Mutating a minibinder against a Tse2 toxin domain protein

The target is a Tse2 ADP-ribosyltransferase toxin domain-containing protein from Brachionus.

Target sequence: MNYQKLLGRYTKAFPITLFRFQSRSEVKLREFIRQQQKNLPSFDFRLMSDGLIHPMTTDQFIQPNGMSLRPAGNTLETLLKSFRGKYIYMVKEGTAIPDNLVLLHEHTDHYSLQTSIQCSEKDLNENLTRFLKENASLLSKEQCYSLIQETKNK

Starting binder sequence: DELAEFFAAFNDADLEGDVAVIVFRRALKRGNKRIARKYLALAKRLFPSGEDEEFLKKLQKELDQ

Predicted complex (target, then binder):
Amino acid sequence: MNYQKLLGRYTKAFPITLFRFQSRSEVKLREFIRQQQKNLPSFDFRLMSDGLIHPMTTDQFIQPNGMSLRPAGNTLETLLKSFRGKYIYMVKEGTAIPDNLVLLHEHTDHYSLQTSIQCSEKDLNENLTRFLKENASLLSKEQCYSLIQETKNK
Amino acid sequence: DELAEFFAAFNDADLEGDVAVIVFRRALKRGNKRIARKYLALAKRLFPSGEDEEFLKKLQKELDQ
């Protein structure tokens, strides 16, 4: 069963403001086989037999398959308290989504920015990095806390 | 276990170490040292030893109390 029911699929614009925490300025997603070889429990994408990442429109599509983002809320606040990295990206509601990417609302408060076309790992990392550099604001931990608290007060 | 479900819901490989620490601290708060040891071991595998060594030693002290 390669087909999943989603809470939302967005090709045009971000439906809400979303956040991404990273240890580096560039996106470096983690491939399944490499993570399995390290005996680590999670990964970001799989490579298919053709050596490519396949978008949700193919029969080979399997989640996870992209870069995770979350809205302001209790989950994000919990992560922020333990976050040890330098890069906190905010992508505002209404931000345009490039034609080669698609934003999926997979479950609960979890969103994933994914490829909309078959591409290599290198291409996906470069495309996601470019997206963040061109479209996201870089926040301090203090700024992010303030935004989360504003959401809780509404 | 709720802690295992929490970790799975954060399926975000860039933050894997941070999530392990979150689960570790929640397990400690609940008094479940078995789960805390499991997730400290995972955190030790996920963080580079050099830069994070002092942080990991601090976590070990929290467990040993």

All structures and effects on binding described here are computed predictions, not laboratory measurements.

The first mutant is A13Y+E16V. The binder's loop residue A13 nestles against target R30, F43 and D44, while its E16, in helix 2, forms a salt bridge with that arginine. This mutant is predicted to underperform the starting design, which remains the incumbent, the best design so far. It finds no reliable pose, so crowding and lost charge pairing are only possible explanations.

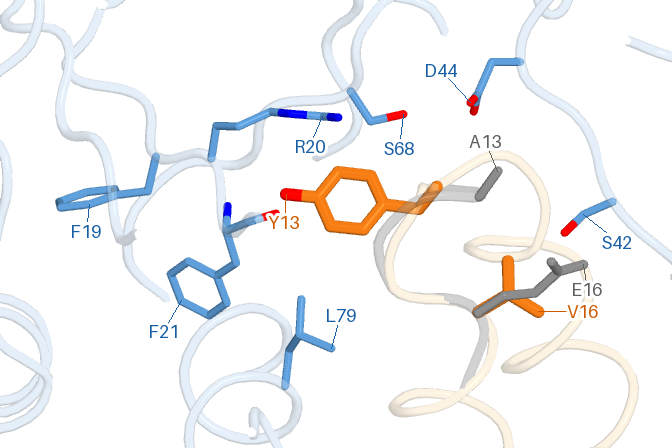
A13Y+E16V laid onto the earlier pose, with old side chains gray, new ones orange, and target residues including R20, S42 and D44 blue. Only one of the repeated predictions is pictured each time, with dashes for its possible hydrogen bonds; the text goes by what most predictions agree on, which may be fewer bonds.

In F10R+N11D+L46K, the binder gives up F10, which lies against target R70, T75 and L79, the lightly engaged N11, and L46, which meets target L40. The predicted interaction suffers. The mutant cannot be placed with confidence, perhaps because charges now replace two hydrophobic contacts.

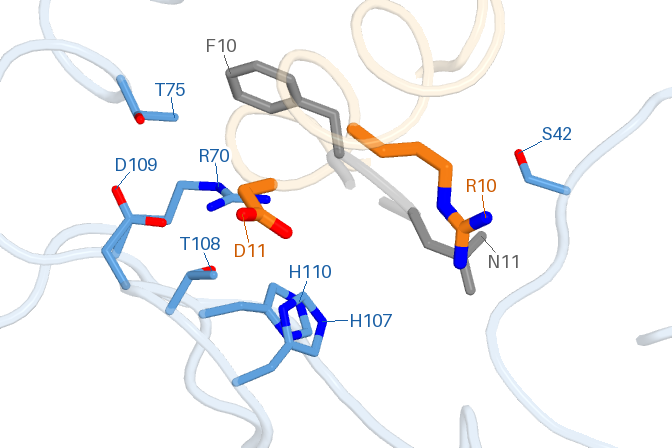
F10R and N11D laid onto the earlier pose, near target S42, R70 and T75.

F55L removes a ring in binder helix 4 that rests on target R84. This mutant should bind less avidly than the incumbent. Its placement is uncertain, but leucine lacks the flat aromatic face that often suits arginine.

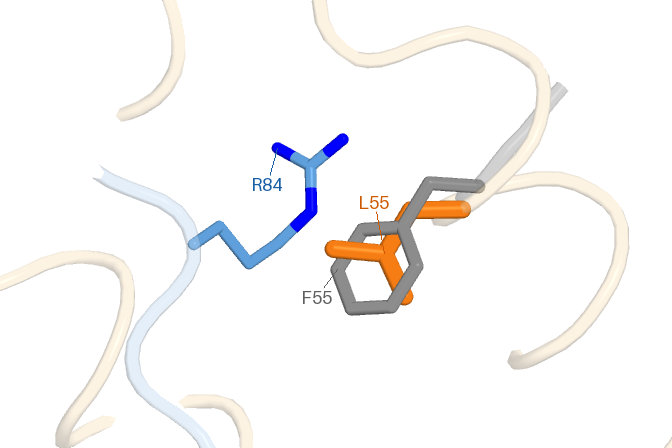
F55L laid onto the earlier pose beside target R84.

A9K+N11Q+D12F alters the binder's first helix and the following loop. A9 hydrogen-bonds through its backbone to target R70, N11 makes glancing contacts, and D12 pairs with target R20. The modelled complex is less stable. No dependable pose emerges, so the contacts cannot say which mutation is responsible.

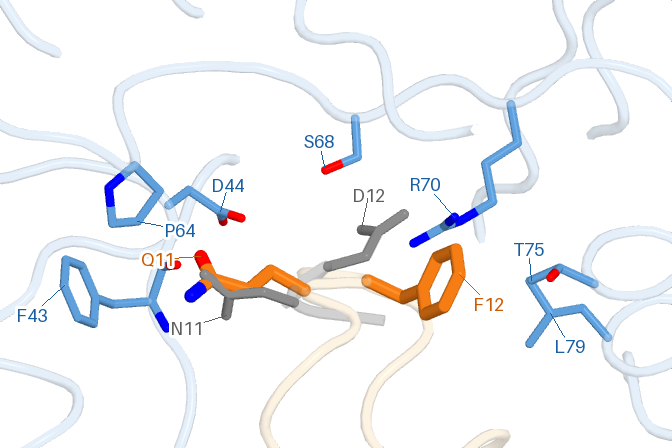
D12F and N11Q with target F43, D44, S68 and R70.

A9S+A13P+L46A changes the binder alanines that meet target R70 and the R30, F43 and D44 patch, and shortens the helix 3 leucine touching target L40. In a word, the prediction is better, and by a wide margin, so this becomes the incumbent. P13 fits against the same patch plus target S42, while S9 and A46 only graze the surface. Binder F10 and D12 gain bonds to target R70, and binder N11 to the backbone of target F43. Proline may hold the loop in a useful shape, though its effect is not isolated.

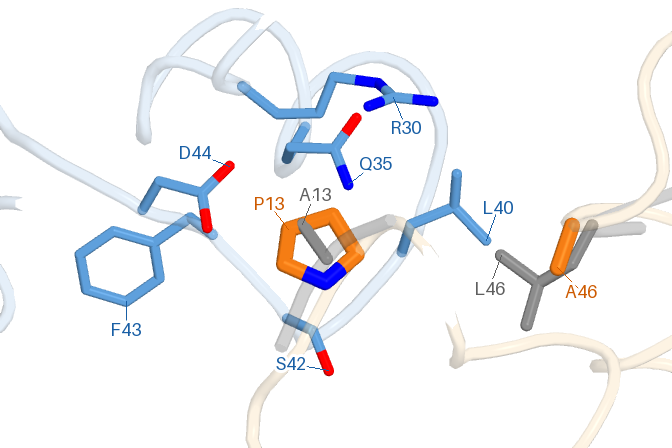
A13P and L46A with target R30, L40, S42, F43 and D44.

F55L returns on the new incumbent, again removing the ring against target R84. In this model, it appears to leave the binder far worse at binding. Leucine scarcely reaches the arginine, and binder D18 and F47 lose their contacts with it too. The ring probably supports that whole cluster.

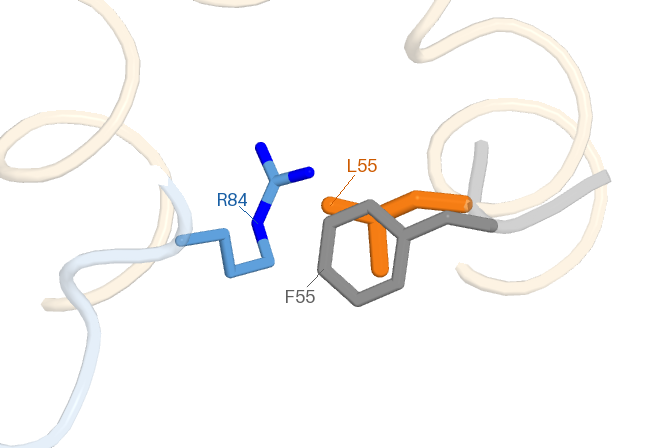
F55L beside target R84.

L15V shortens a binder loop residue lying among target F21, L79 and F83. The mutant is predicted to outbind the incumbent and replaces it. Valine still touches the latter two. Added contact does not explain the gain, but a side chain that branches close to the backbone may steady the loop while staying hydrophobic.

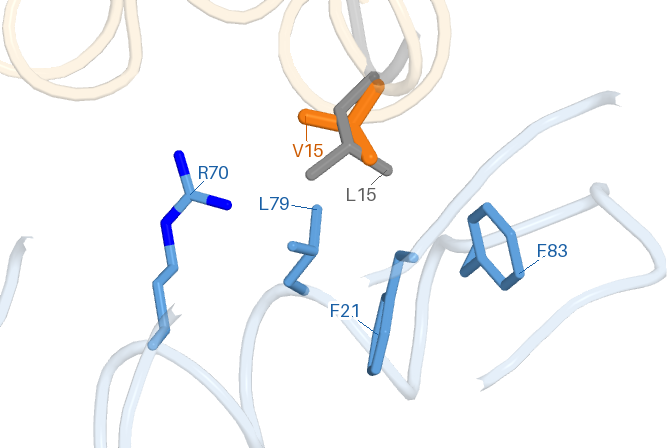
L15V with target F21, L79 and F83.

E54D trims a residue in binder helix 4 that has no lasting contact with the target. The computed interaction is essentially unaffected, and the incumbent stays. Aspartate keeps the charge and is equally unengaged, which likely explains the tie.

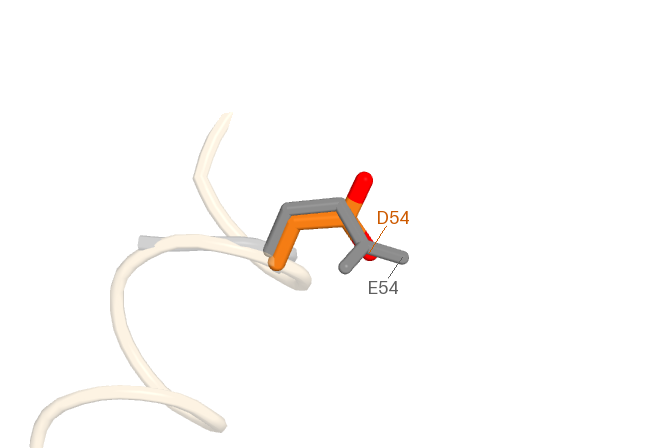
E54D, with no target residue near enough to draw.

F10I+F47Y changes two binder rings: F10 in helix 1, against target T75 and L79, and F47 in a loop, against target R84. The mutant should bind more avidly, and it becomes the incumbent. I10 keeps its contact with target L79 and its backbone hydrogen bond to target R70, while Y47 stays on R84. These similar contacts do not explain the gain, and neither mutation can claim it alone.

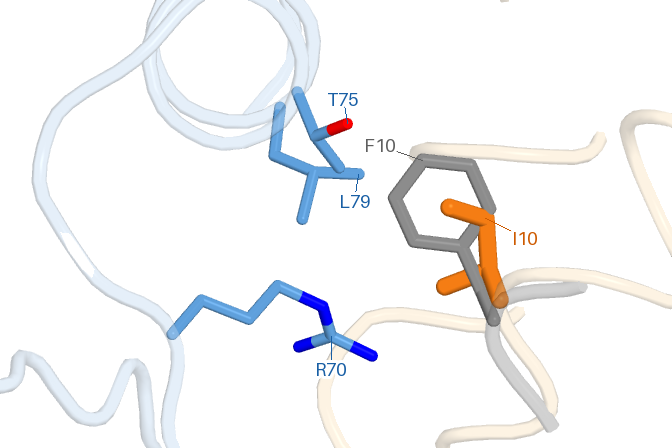
F10I with target R70, T75 and L79.

V15E puts an acid where the binder's valine now touches target F21 and F83. The complex is predicted to be much less stable. Glutamate retains only the F83 contact, and neighboring binder residues lose bonds to target R20, F43 and R70. A charge in this oily patch probably disturbs the whole loop.

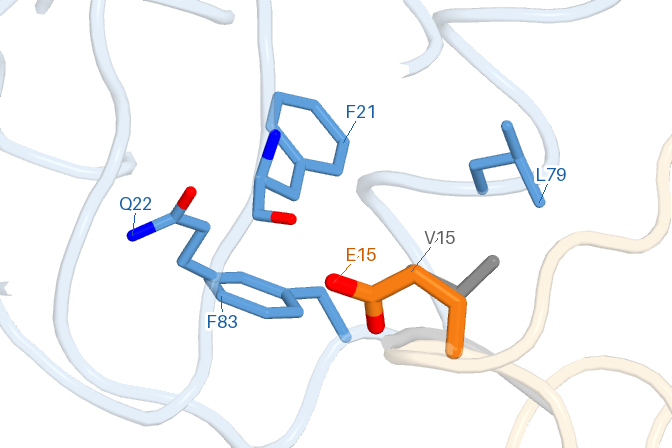
V15E with target F21, Q22, L79 and F83.

F7Y+P13D+D14W changes binder F7, which rests on target P41, the proline beside target D44, and D14, which pairs with target R20 and R30. The predicted verdict is worse, and greatly so. Y7 keeps its contact and W14 spreads over target F21, Q22 and L79, but binder I10 and N11 lose their hydrogen bonds. D13 pairs with target R20 yet sits near the target's negative D44. Repulsion and a rearranged loop may outweigh the new contacts.

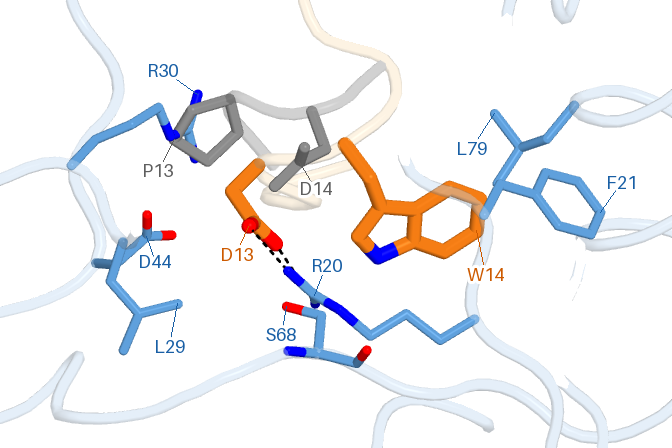
D14W and P13D with target R20, F21, R30, D44 and L79.

E16D+A46S+D52N alters binder E16, which lies along target L40, P41 and S42, along with A46, which brushes target L40, and D52, which forms a salt bridge with target R84. In this model, binding appears about the same, so the incumbent stays. D16 keeps a hydrogen bond to target S42, S46 remains peripheral, and N52 hydrogen-bonds to R84. Those polar links may be enough.

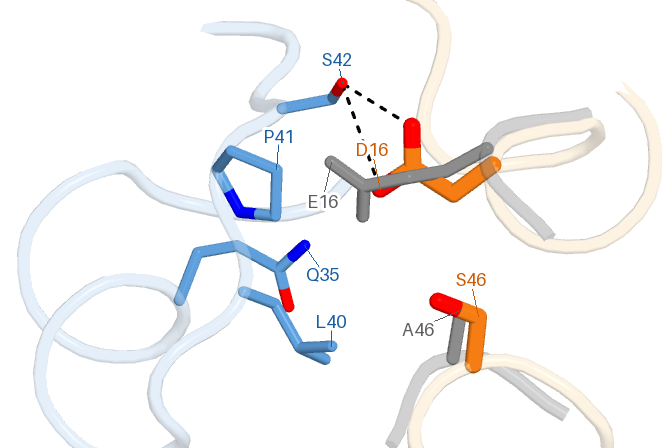
E16D and A46S with target L40, P41 and S42.

S9A+V15I reverts a binder serine that skims target H107 and enlarges the valine against target F21 and F83. The mutant is predicted to roughly match the incumbent and is not kept. A9 remains marginal, while I15 also reaches target L79. Isoleucine branches near the backbone as valine does, consistent with that shape suiting the loop.

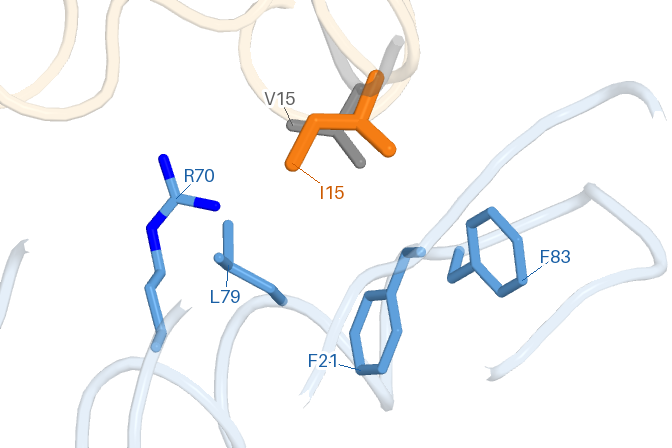
V15I with target F21, L79 and F83.

P13R+R45M replaces the binder's proline against target R30, S42, F43 and D44, and its helix 3 arginine, which hydrogen-bonds to the backbone of target N39. The predicted interaction suffers badly. There is no trustworthy pose to inspect, though a bulky positive residue near target R30 and the lost hydrogen bond are both plausible causes.

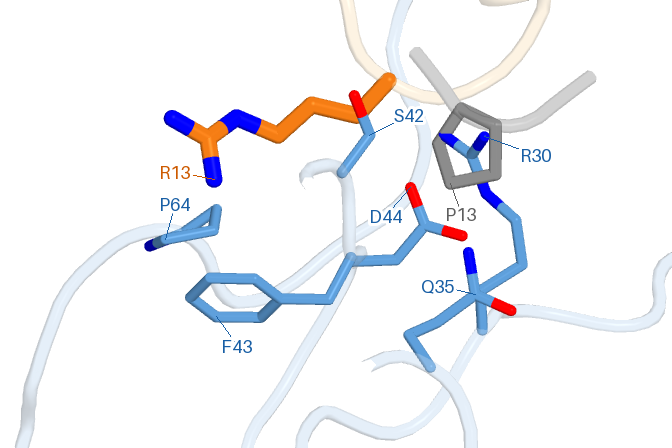
P13R with target R30, S42, F43 and D44.

R45W changes only that binder arginine, the partner of target N39. This mutant should bind far less avidly than the incumbent. Tryptophan finds no consistent contact, the binder shifts, and its I10 leaves target L79. The arginine's long polar reach probably helps fix the binder's orientation.

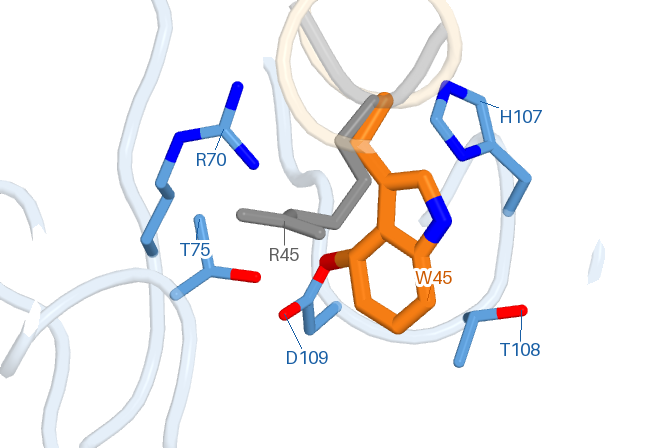
R45W, with the old binder laid onto the new pose near target R70, T75 and H107.

D52Q neutralizes the binder loop acid paired with target R84. The modelled complex is about equally stable, and the incumbent stays. Glutamine lies against the arginine and hydrogen-bonds to it, although binder Y47 loses its contact there. As with asparagine earlier, a neutral polar partner seems able to stand in for the salt bridge.

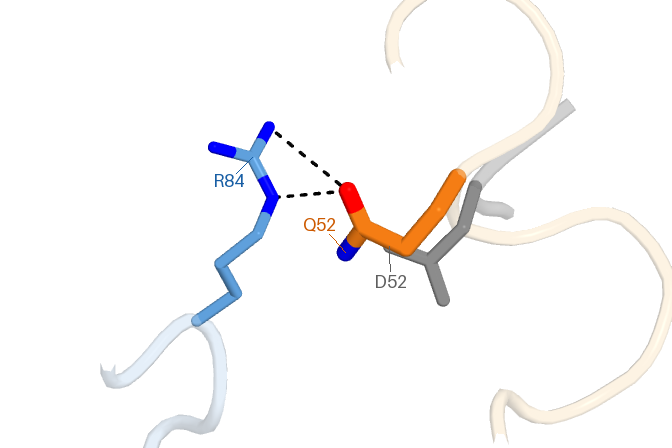
D52Q beside target R84.

P13S+F55K replaces both the binder's proline against target R30 and F43 and its ring on target R84. Summed up briefly, the prediction is much worse. S13 hydrogen-bonds to target F21 and R30, but binder I10 and N11 lose their bonds, and K55 brings a positive charge close to R84. A looser loop and repulsion could both contribute.

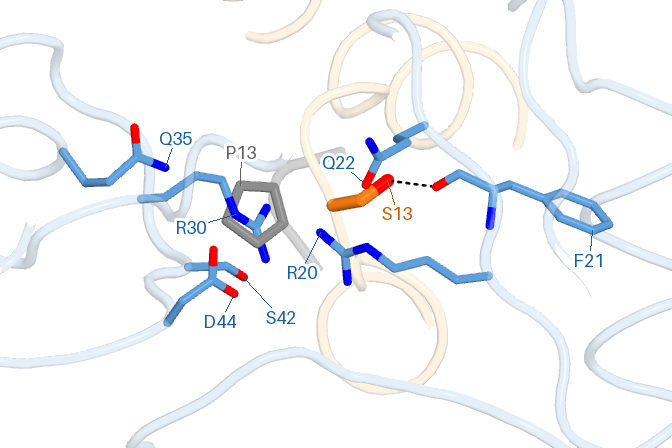
P13S with target F21, R30, S42 and D44.

The best design overall carries A9S+F10I+A13P+L15V+L46A+F47Y. It has a confidently modelled interface and is predicted to bind far better than the start.

Final sequence: DELAEFFASINDPDVEGDVAVIVFRRALKRGNKRIARKYLALAKRAYPSGEDEEFLKKLQKELDQ

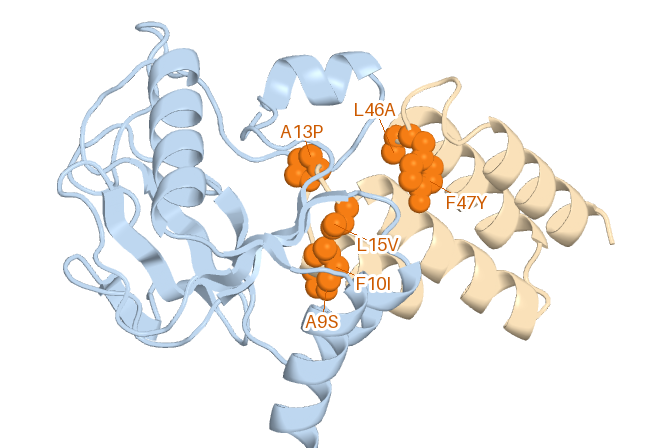
The final complex, with the target pale blue, the binder pale orange, and side chains that differ from the start as orange spheres.

The predictions favor a binder whose first loop is held firmly against the target, preserving hydrogen bonds from binder positions 10 and 11 to target R70 and F43. The preferred combination has isoleucine at 10, proline at 13, acids at 12 and 14 facing target arginines, and valine or isoleucine at 15 against target F21 and F83. Much of this evidence comes from combined mutations, but a single mutation argues directly against an acid at 15.

Beyond that loop, the predictions favor arginine at binder position 45 reaching target N39, and a hydrogen-bonding side chain at 16 for target S42. Target R84 is best served by aromatic rings at binder positions 47 and 55 and a polar partner at 52, which need not be charged. They disfavor losing the ring at 55 or placing tryptophan at 45, and every mutant that gives up the proline at 13, always alongside other changes, is predicted to bind far worse.